# A minibinder for phosphopantetheine adenylyltransferase

Phosphopantetheine adenylyltransferase is a bacterial enzyme of coenzyme A biosynthesis. The site considered here is a beta strand available for backbone pairing, flanked by helices that carry both hydrophobic and charged side chains. Every structure and outcome below is predicted, and none comes from measurement.

Target sequence: MTRALYPGSFDPIHNGHIDIATRASAIFDELVLAIYDAPPKKKLLFTTEERLALAHEALAHLPNVNVITFTGLQVDCARQAEADVVVRGLRNVADFEYEYQIGSANRQLARNIELCCLFCNGEFSYLSATILKEVAGLGGDVSAWAPPHVQAALEVRFAELQAPPPPPTPSKGRSSKLAHHG

Starting binder, 63 residues: PSRRRILKETLIALVEAGYEEFAILKLGNTLYGLLFENKDPDRFERIVRRIAEENGLDVEILR

Predicted structure:
Amino acid sequence: MTRALYPGSFDPIHNGHIDIATRASAIFDELVLAIYDAPPKKKLLFTTEERLALAHEALAHLPNVNVITFTGLQVDCARQAEADVVVRGLRNVADFEYEYQIGSANRQLARNIELCCLFCNGEFSYLSATILKEVAGLGGDVSAWAPPHVQAALEVRFAELQAPPPPPTPSKGRSSKLAHHG
Amino acid sequence: PSRRRILKETLIALVEAGYEEFAILKLGNTLYGLLFENKDPDRFERIVRRIAEENGLDVEILR
């Protein structure tokens, strides 16, 4: 019985993440999708609870996938979840070297947590949460990149960011201008 | 370490053979491969098996 960890911010989960999770769920007996709780140096669009709920709904059709949150090091999360493997999505060989130099792969292997290299140079290889948020924030159509409930959450969040605060701010409401700028 | 080298060698061999959608994992003494695309699965298996045998590993091709 092999359990694998798929860690990330998932801010929000998108079709690229769901594709990796679906493929990993076919490899392992169980997959734990682990959402990073409040990383101190990362500006996030959604709260941890929101990211958990979005991911849980997106992956509900996969019976062997569980969604959790974690703090601290990914290797400690893997040990606590009793996962012997961490899944990494790769698009090229350079991504592999990055995981060993800057990523946590060396730390994982030193603790006997193996690396599953999931090489995907396909439909979602260009998709990132950053690109998704930028296009959605400009009013672009993201239906090819995210499930309907995630699209709805993006629409609500960007509408809230355009709402006037108690004191006025000069940068409010820019999404429609950027969407039609060029 | 030999785990890094074995995984890198396997990735390079599969990418050079033209494979674009697969997974590889070394767990215990077994090198695992899974092919997600419908492209010459026998060649995929031969590549992964060759690398496993060269490194004294068992091989498992997942479906």

In the starting model, the binder's first strand and the loop before it form backbone hydrogen bonds with target Cys117, Phe119 and Asn121. On one side of this pairing, the binder's first helix lies against target Phe96, Glu97 and Tyr100. On the other, binder side chains meet target Arg23, Ile27 and Phe28.

Each candidate is made from the working design, the best so far, and compared with it. Replacements always refer to the binder.

## The paired strand and the neighbouring helix

Is the F22Y+I24T candidate expected to bind the target better or worse?

Result: Far worse, so the starting design stays. Binder Phe22 and Ile24 pair through their backbones with target Phe119 and Cys117, respectively, and rest against the same residues. The candidate cannot be placed reliably on the target. Both replacements add a hydroxyl, which may be costly to bury here, but their effects cannot be separated.

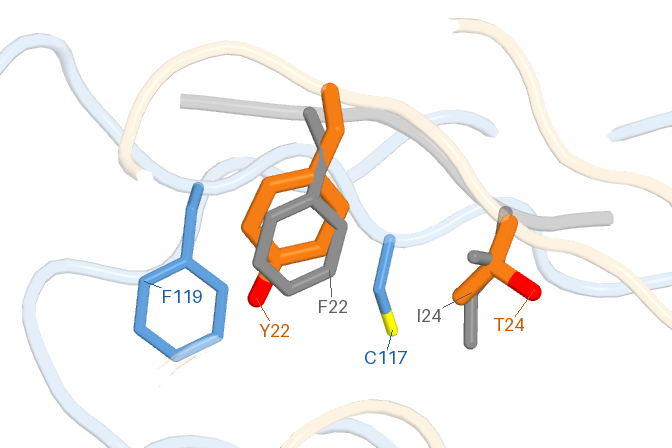
F22Y+I24T is shown with the old side chains in gray, the new ones in orange, and target Cys117 and Phe119 in blue. The close-ups each come from a single predicted structure, whose polar contacts are dashed; the text counts only contacts that most of the models share.

In predicted binding, is R4Q an improvement or a regression?

Result: Neither; it performs about on par and is not kept. In the helix, binder Arg4 forms a salt bridge with target Glu97 and leans on target Tyr100. Glutamine keeps only the tyrosine contact, while binder Arg3 gains packing against target Glu114. This suggests that the salt bridge from position 4 is dispensable.

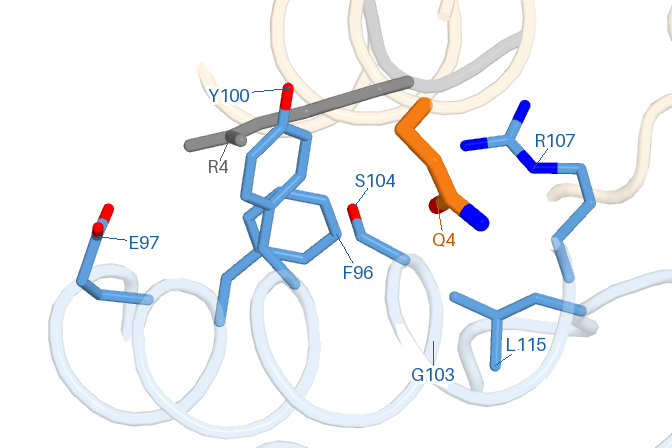
R4Q is shown among target residues including Glu97, Tyr100 and Leu115.

Would the predictions prefer E21Y or the working design for engaging the target?

Result: The working design, by a wide margin. Binder Glu21, at the start of the strand, forms a salt bridge with target Arg23. With tyrosine, no dependable arrangement of the complex emerges. Losing the negative charge is a plausible cause, although the bulky ring could also interfere.

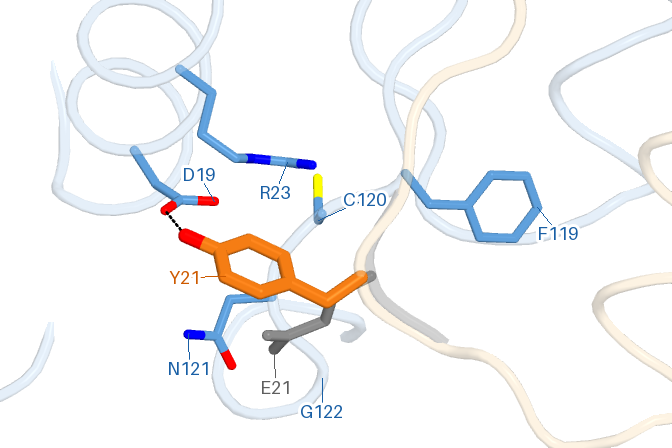
E21Y is shown with target residues including Arg23, Phe119 and Asn121.

Is modelled complex formation favoured or disfavoured by L11H?

Result: Strongly disfavoured. Binder Leu11 reaches from the helix into a hydrophobic patch of target Leu90, Phe96, Cys117 and Phe119. The candidate's position on the target is uncertain. Histidine's ring nitrogens need hydrogen-bond partners, which this patch probably supplies poorly.

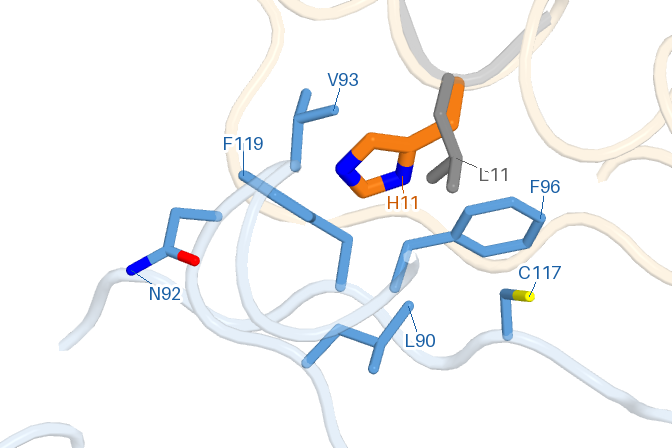
L11H is laid onto the earlier design's pose, near target Leu90, Phe96, Cys117 and Phe119.

Going by predicted binding, would you be glad or sorry to order I12M+I24W?

Result: Probably sorry, as it fares worse. Binder Ile12 only grazes target Val93 from the helix, whereas binder Ile24 pairs with and lies against target Cys117. The new contacts cannot be assigned with confidence. Tryptophan may crowd the paired strands, but the methionine could contribute too.

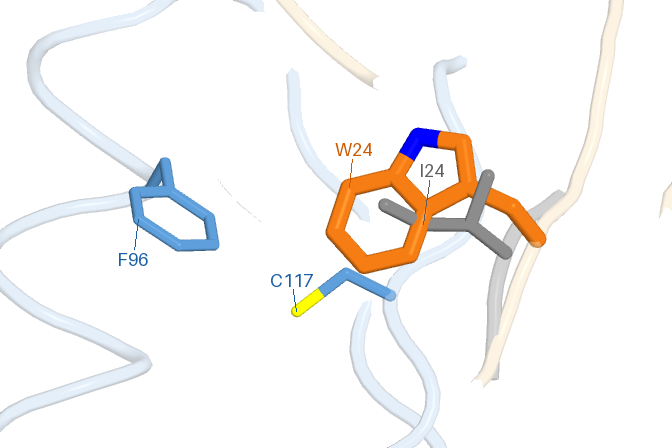
I24W is shown with target Phe96 and Cys117.

## Along the strand and around the rim

What does R5E+K26I do to the computed strength of the complex?

Result: It strengthens the complex, and this candidate becomes the working design. Binder position 5, in the helix, has no consistent target contact as either arginine or glutamate. In the strand, binder Lys26 brushes target Glu114, and isoleucine brushes both that residue and target Leu115. Binder Leu11 also gains contact with target Val93. These small shifts do not clearly explain the gain, and neither replacement can be credited alone.

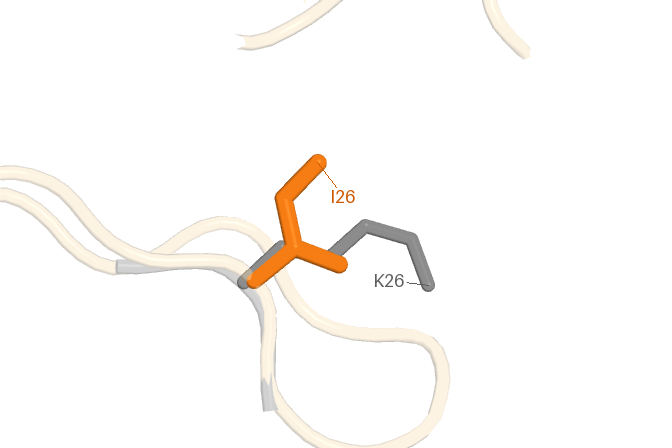
K26I is shown with no target residue near enough to be drawn.

Is the E20L+A23W candidate predicted to bind more tightly or more weakly?

Result: Much more weakly, so it is set aside. Binder Glu20, in the loop, touches target Asn121 and shares a backbone hydrogen bond with it, while Ala23 in the binder's strand sits against target Leu118. The candidate finds no convincing placement. Tryptophan may not fit where a methyl group sat, or leucine may disturb the loop.

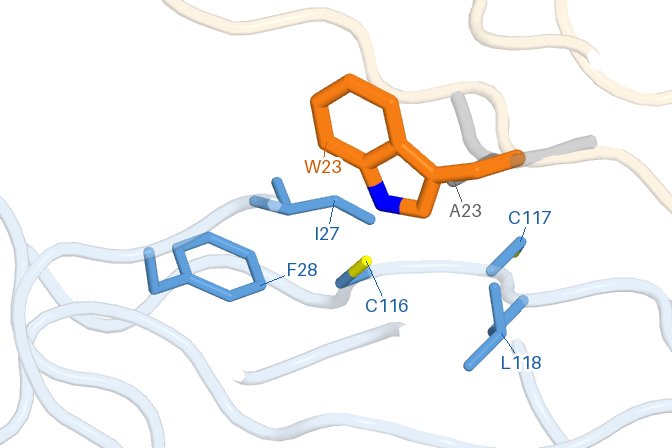
A23W is shown with target residues including Ile27, Phe28 and Leu118.

For modelled binding, is L25F a step forward or a step back?

Result: A step forward, and it joins the working design. Binder Leu25 extends from the strand to target Phe28 and Cys116. Phenylalanine keeps both contacts and also reaches target Ile27, although binder Leu27 loses its packing against target Glu114. The broader ring probably covers this hydrophobic surface more fully.

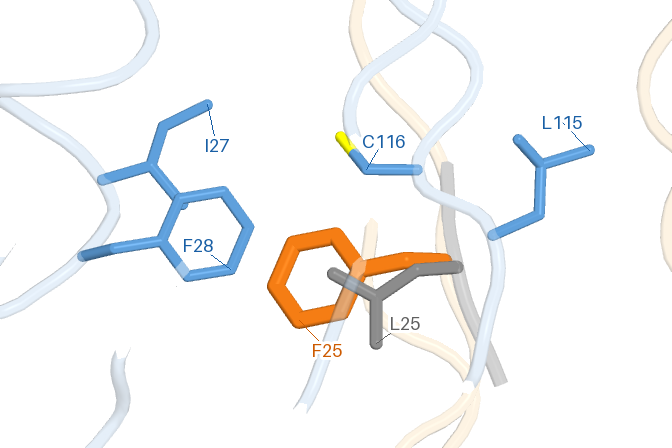
L25F is shown with target Ile27, Phe28, Leu115 and Cys116.

Would Y19I+F22Y be preferred over the working design for engaging the target?

Result: No, the working design is predicted to bind better. Binder Tyr19, in the loop, skims target Phe119, and isoleucine there makes no lasting contact. Binder Tyr22 retains phenylalanine's backbone bond and packing with target Phe119.

Elsewhere, binder Glu21 gains a hydrogen bond to the backbone of target Gly122, but binder Leu11 and Val15 lose contact with target Val93, and binder Ile24 loses its packing against target Cys117. The lost hydrophobic contact may outweigh the new bond, though either replacement could be responsible.

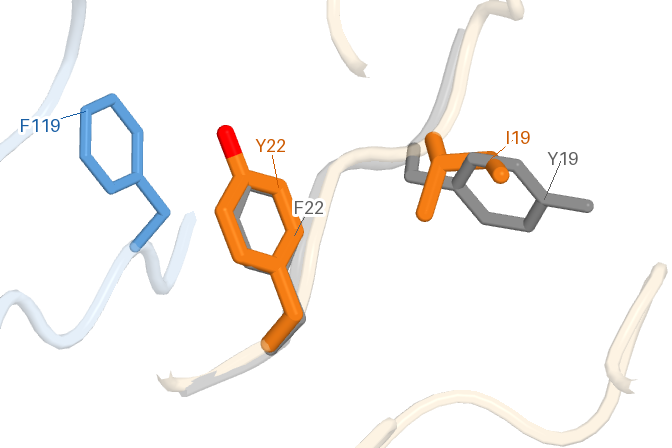
Y19I+F22Y is shown with target Phe119.

## The helix face and the hydrophobic patches

Do the predictions favour or disfavour complex formation with R4L?

Result: They favour it, and the replacement is carried forward. In the preceding design, binder Arg4 contacts target Phe96 and Tyr100 and forms a salt bridge with target Glu97. Leucine keeps the Tyr100 contact and exchanges the others for target Gly103, Ser104 and Leu115. A compact nonpolar side chain seems to suit this recess better than a long, charged one.

The neighbours adjust too. Binder Glu5 gains contact with target Tyr100, and binder Leu11 with target Leu90. Packing is lost between binder Lys8 and target Glu97, and between target Val93 and binder Leu11 and Ile12.

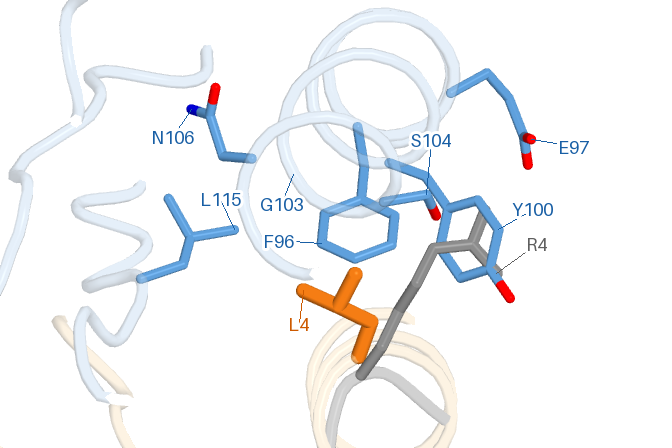
R4L is shown with target residues including Tyr100, Gly103, Ser104 and Leu115.

On computed binding alone, is R3A+I24Q an order you would welcome or regret?

Result: Probably one to regret, since it ranks far lower. Binder Arg3, in the helix, forms a salt bridge with target Glu114 but also sits near the positive charge of target Arg107. Alanine can make neither interaction. Glutamine puts a polar amide where binder Ile24 meets target Cys117. No trustworthy model of the complex results, and either the missing salt bridge or the added polarity could be the cause.

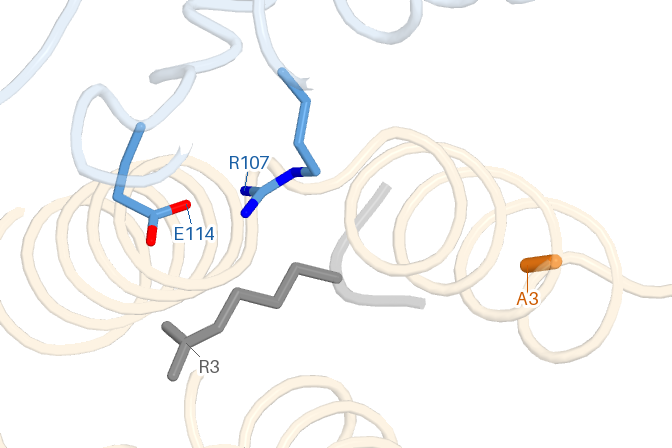
R3A is laid onto the earlier design's pose, beside target Arg107 and Glu114.

How does L4H affect the predicted strength of the complex?

Result: It weakens the complex, so leucine stays. Histidine still meets target Tyr100 and Leu115, but trades leucine's contacts with target Gly103 and Ser104 for one with target Arg107. Binder Glu5 also parts from target Tyr100. The flat, polar ring appears to fill the recess less well.

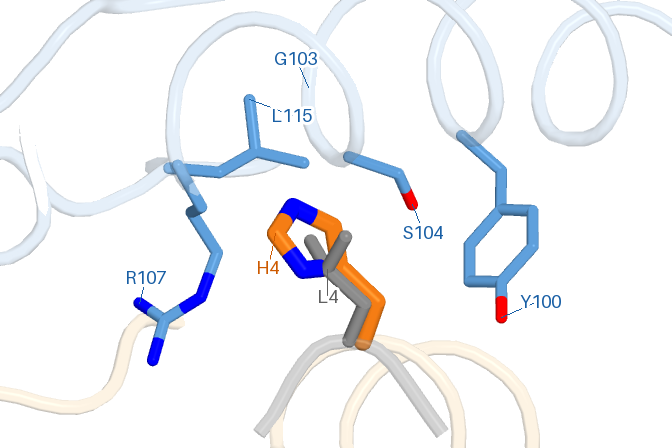
L4H is shown with target Tyr100, Gly103, Ser104, Arg107 and Leu115.

Should we expect the L11D candidate to bind the target better or worse?

Result: Much worse. In the working design, binder Leu11 nestles against target Leu90, Phe96 and Phe119. With aspartate, the binding geometry is unresolved. A carboxylate there would probably have to shed water without gaining a compensating partner, which is consistent with the histidine result at this position.

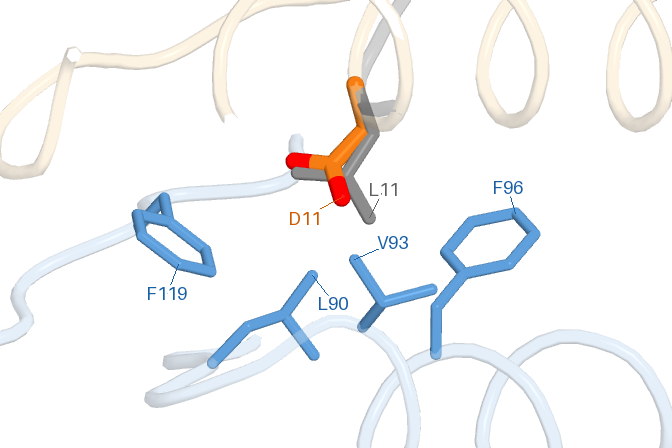
L11D is laid onto the earlier design's pose, among target Leu90, Val93, Phe96 and Phe119.

Is F25Y a gain or a loss for computed binding?

Result: Neither; it ranks about level, and the working design keeps phenylalanine. Both rings reach from the strand to target Ile27, Phe28 and Cys116, and in the candidate binder Ile12 gains contact with target Val93. The ring seems to be what matters here, with room for an added hydroxyl.

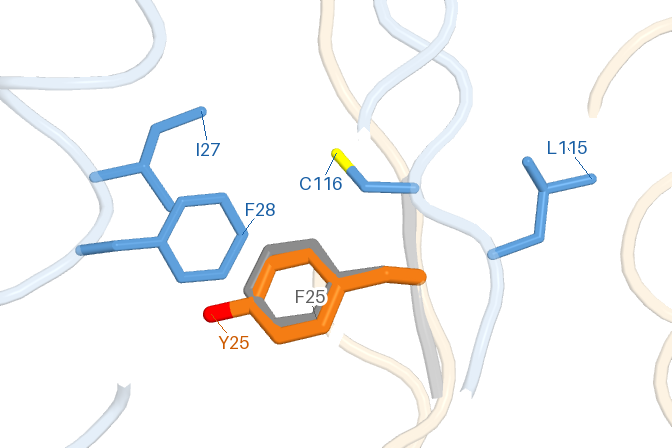
F25Y is shown with target Ile27, Phe28, Leu115 and Cys116.

Which is predicted to engage the target better, L11W or the working design?

Result: The working design, by far. Tryptophan keeps leucine's contacts with target Leu90, Phe96 and Phe119 and adds target Asn92 and Val93, while binder Val15 loses its own contact with that valine. The contacts alone do not explain so large a drop. The big ring may strain the fit of the helix, which would mean that size matters here as well as hydrophobicity.

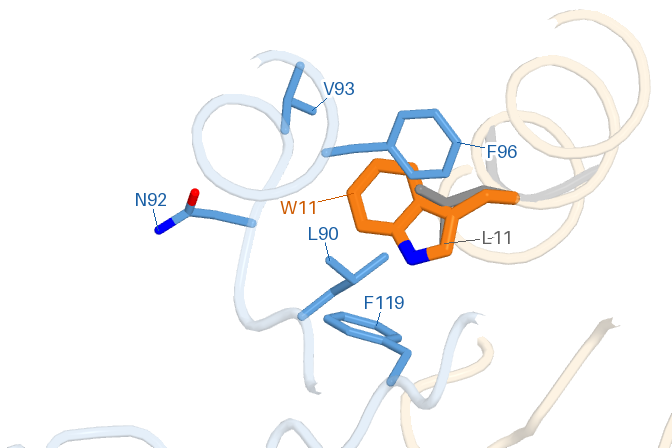
L11W is shown with target Leu90, Asn92, Val93, Phe96 and Phe119.

Is complex formation expected to be helped or hindered by S2K+K8L?

Result: Greatly hindered, and neither replacement is kept. Binder Ser2, just before the helix, has only a glancing contact with target Tyr100. Binder Lys8 lies along target Phe96 and forms a salt bridge with target Glu97. The candidate cannot be positioned with any certainty. Leucine's inability to form that bridge is a plausible reason, but an effect of the new lysine is not excluded.

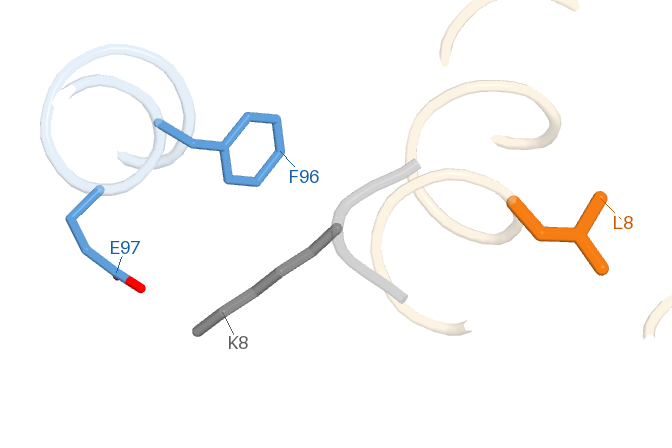
K8L is laid onto the earlier design's pose, next to target Phe96 and Glu97.

Would ordering F22L leave you pleased or disappointed with its binding?

Result: Probably disappointed, because predicted binding falls sharply. Binder Phe22 meets target Phe119 through both packing and a backbone hydrogen bond, whereas the leucine candidate has no well-defined placement. Leucine offers the same backbone groups and is also hydrophobic, so the size or flat shape of the aromatic ring is probably what is missing.

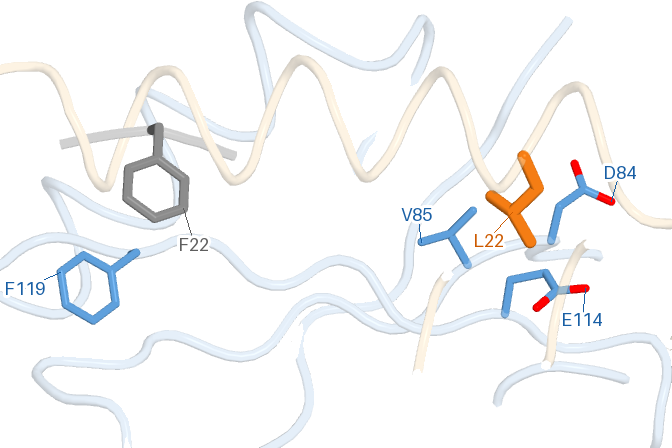
F22L is laid onto the earlier design's pose, with target Asp84, Val85, Glu114 and Phe119.

## The whole interface

The best design of the series carries R4L+R5E+L25F+K26I. It ranks far above the start in predicted binding, and its interface is modelled with confidence.

Final binder: PSRLEILKETLIALVEAGYEEFAIFILGNTLYGLLFENKDPDRFERIVRRIAEENGLDVEILR

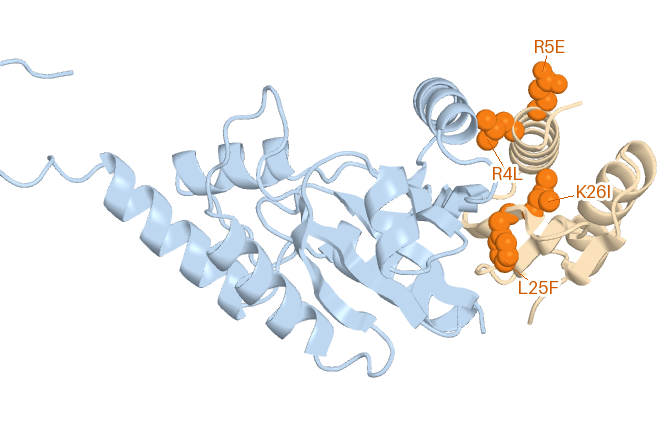
The whole final complex is shown with the target in pale blue, the binder in pale orange, and side chains that differ from the start as orange spheres.

The predictions favour a binder that pairs its backbone with target Cys117, Phe119 and Asn121 and covers the hydrophobic surface on both sides. Along the binder's strand, they favour glutamate at 21 opposite target Arg23, phenylalanine at 22 against target Phe119, and phenylalanine or tyrosine at 25 over target Ile27, Phe28 and Cys116. On the binder's helix, they favour leucine at 11 for the patch around target Phe96, and leucine at 4 between target Tyr100 and Leu115.

Evidence from paired replacements is less certain. It supports keeping the binder's small Ala23, its branched nonpolar Ile24, and its positive Arg3 and Lys8 facing target Glu114 and Glu97. Binder Glu5 and Ile26 are supported only as a pair.

In the binder, the predictions argue against polar, charged or oversized side chains at 11, histidine in place of leucine at 4, tyrosine at 21 and leucine at 22. More tentatively, they discourage extra bulk at 23 and either bulk or polarity at 24.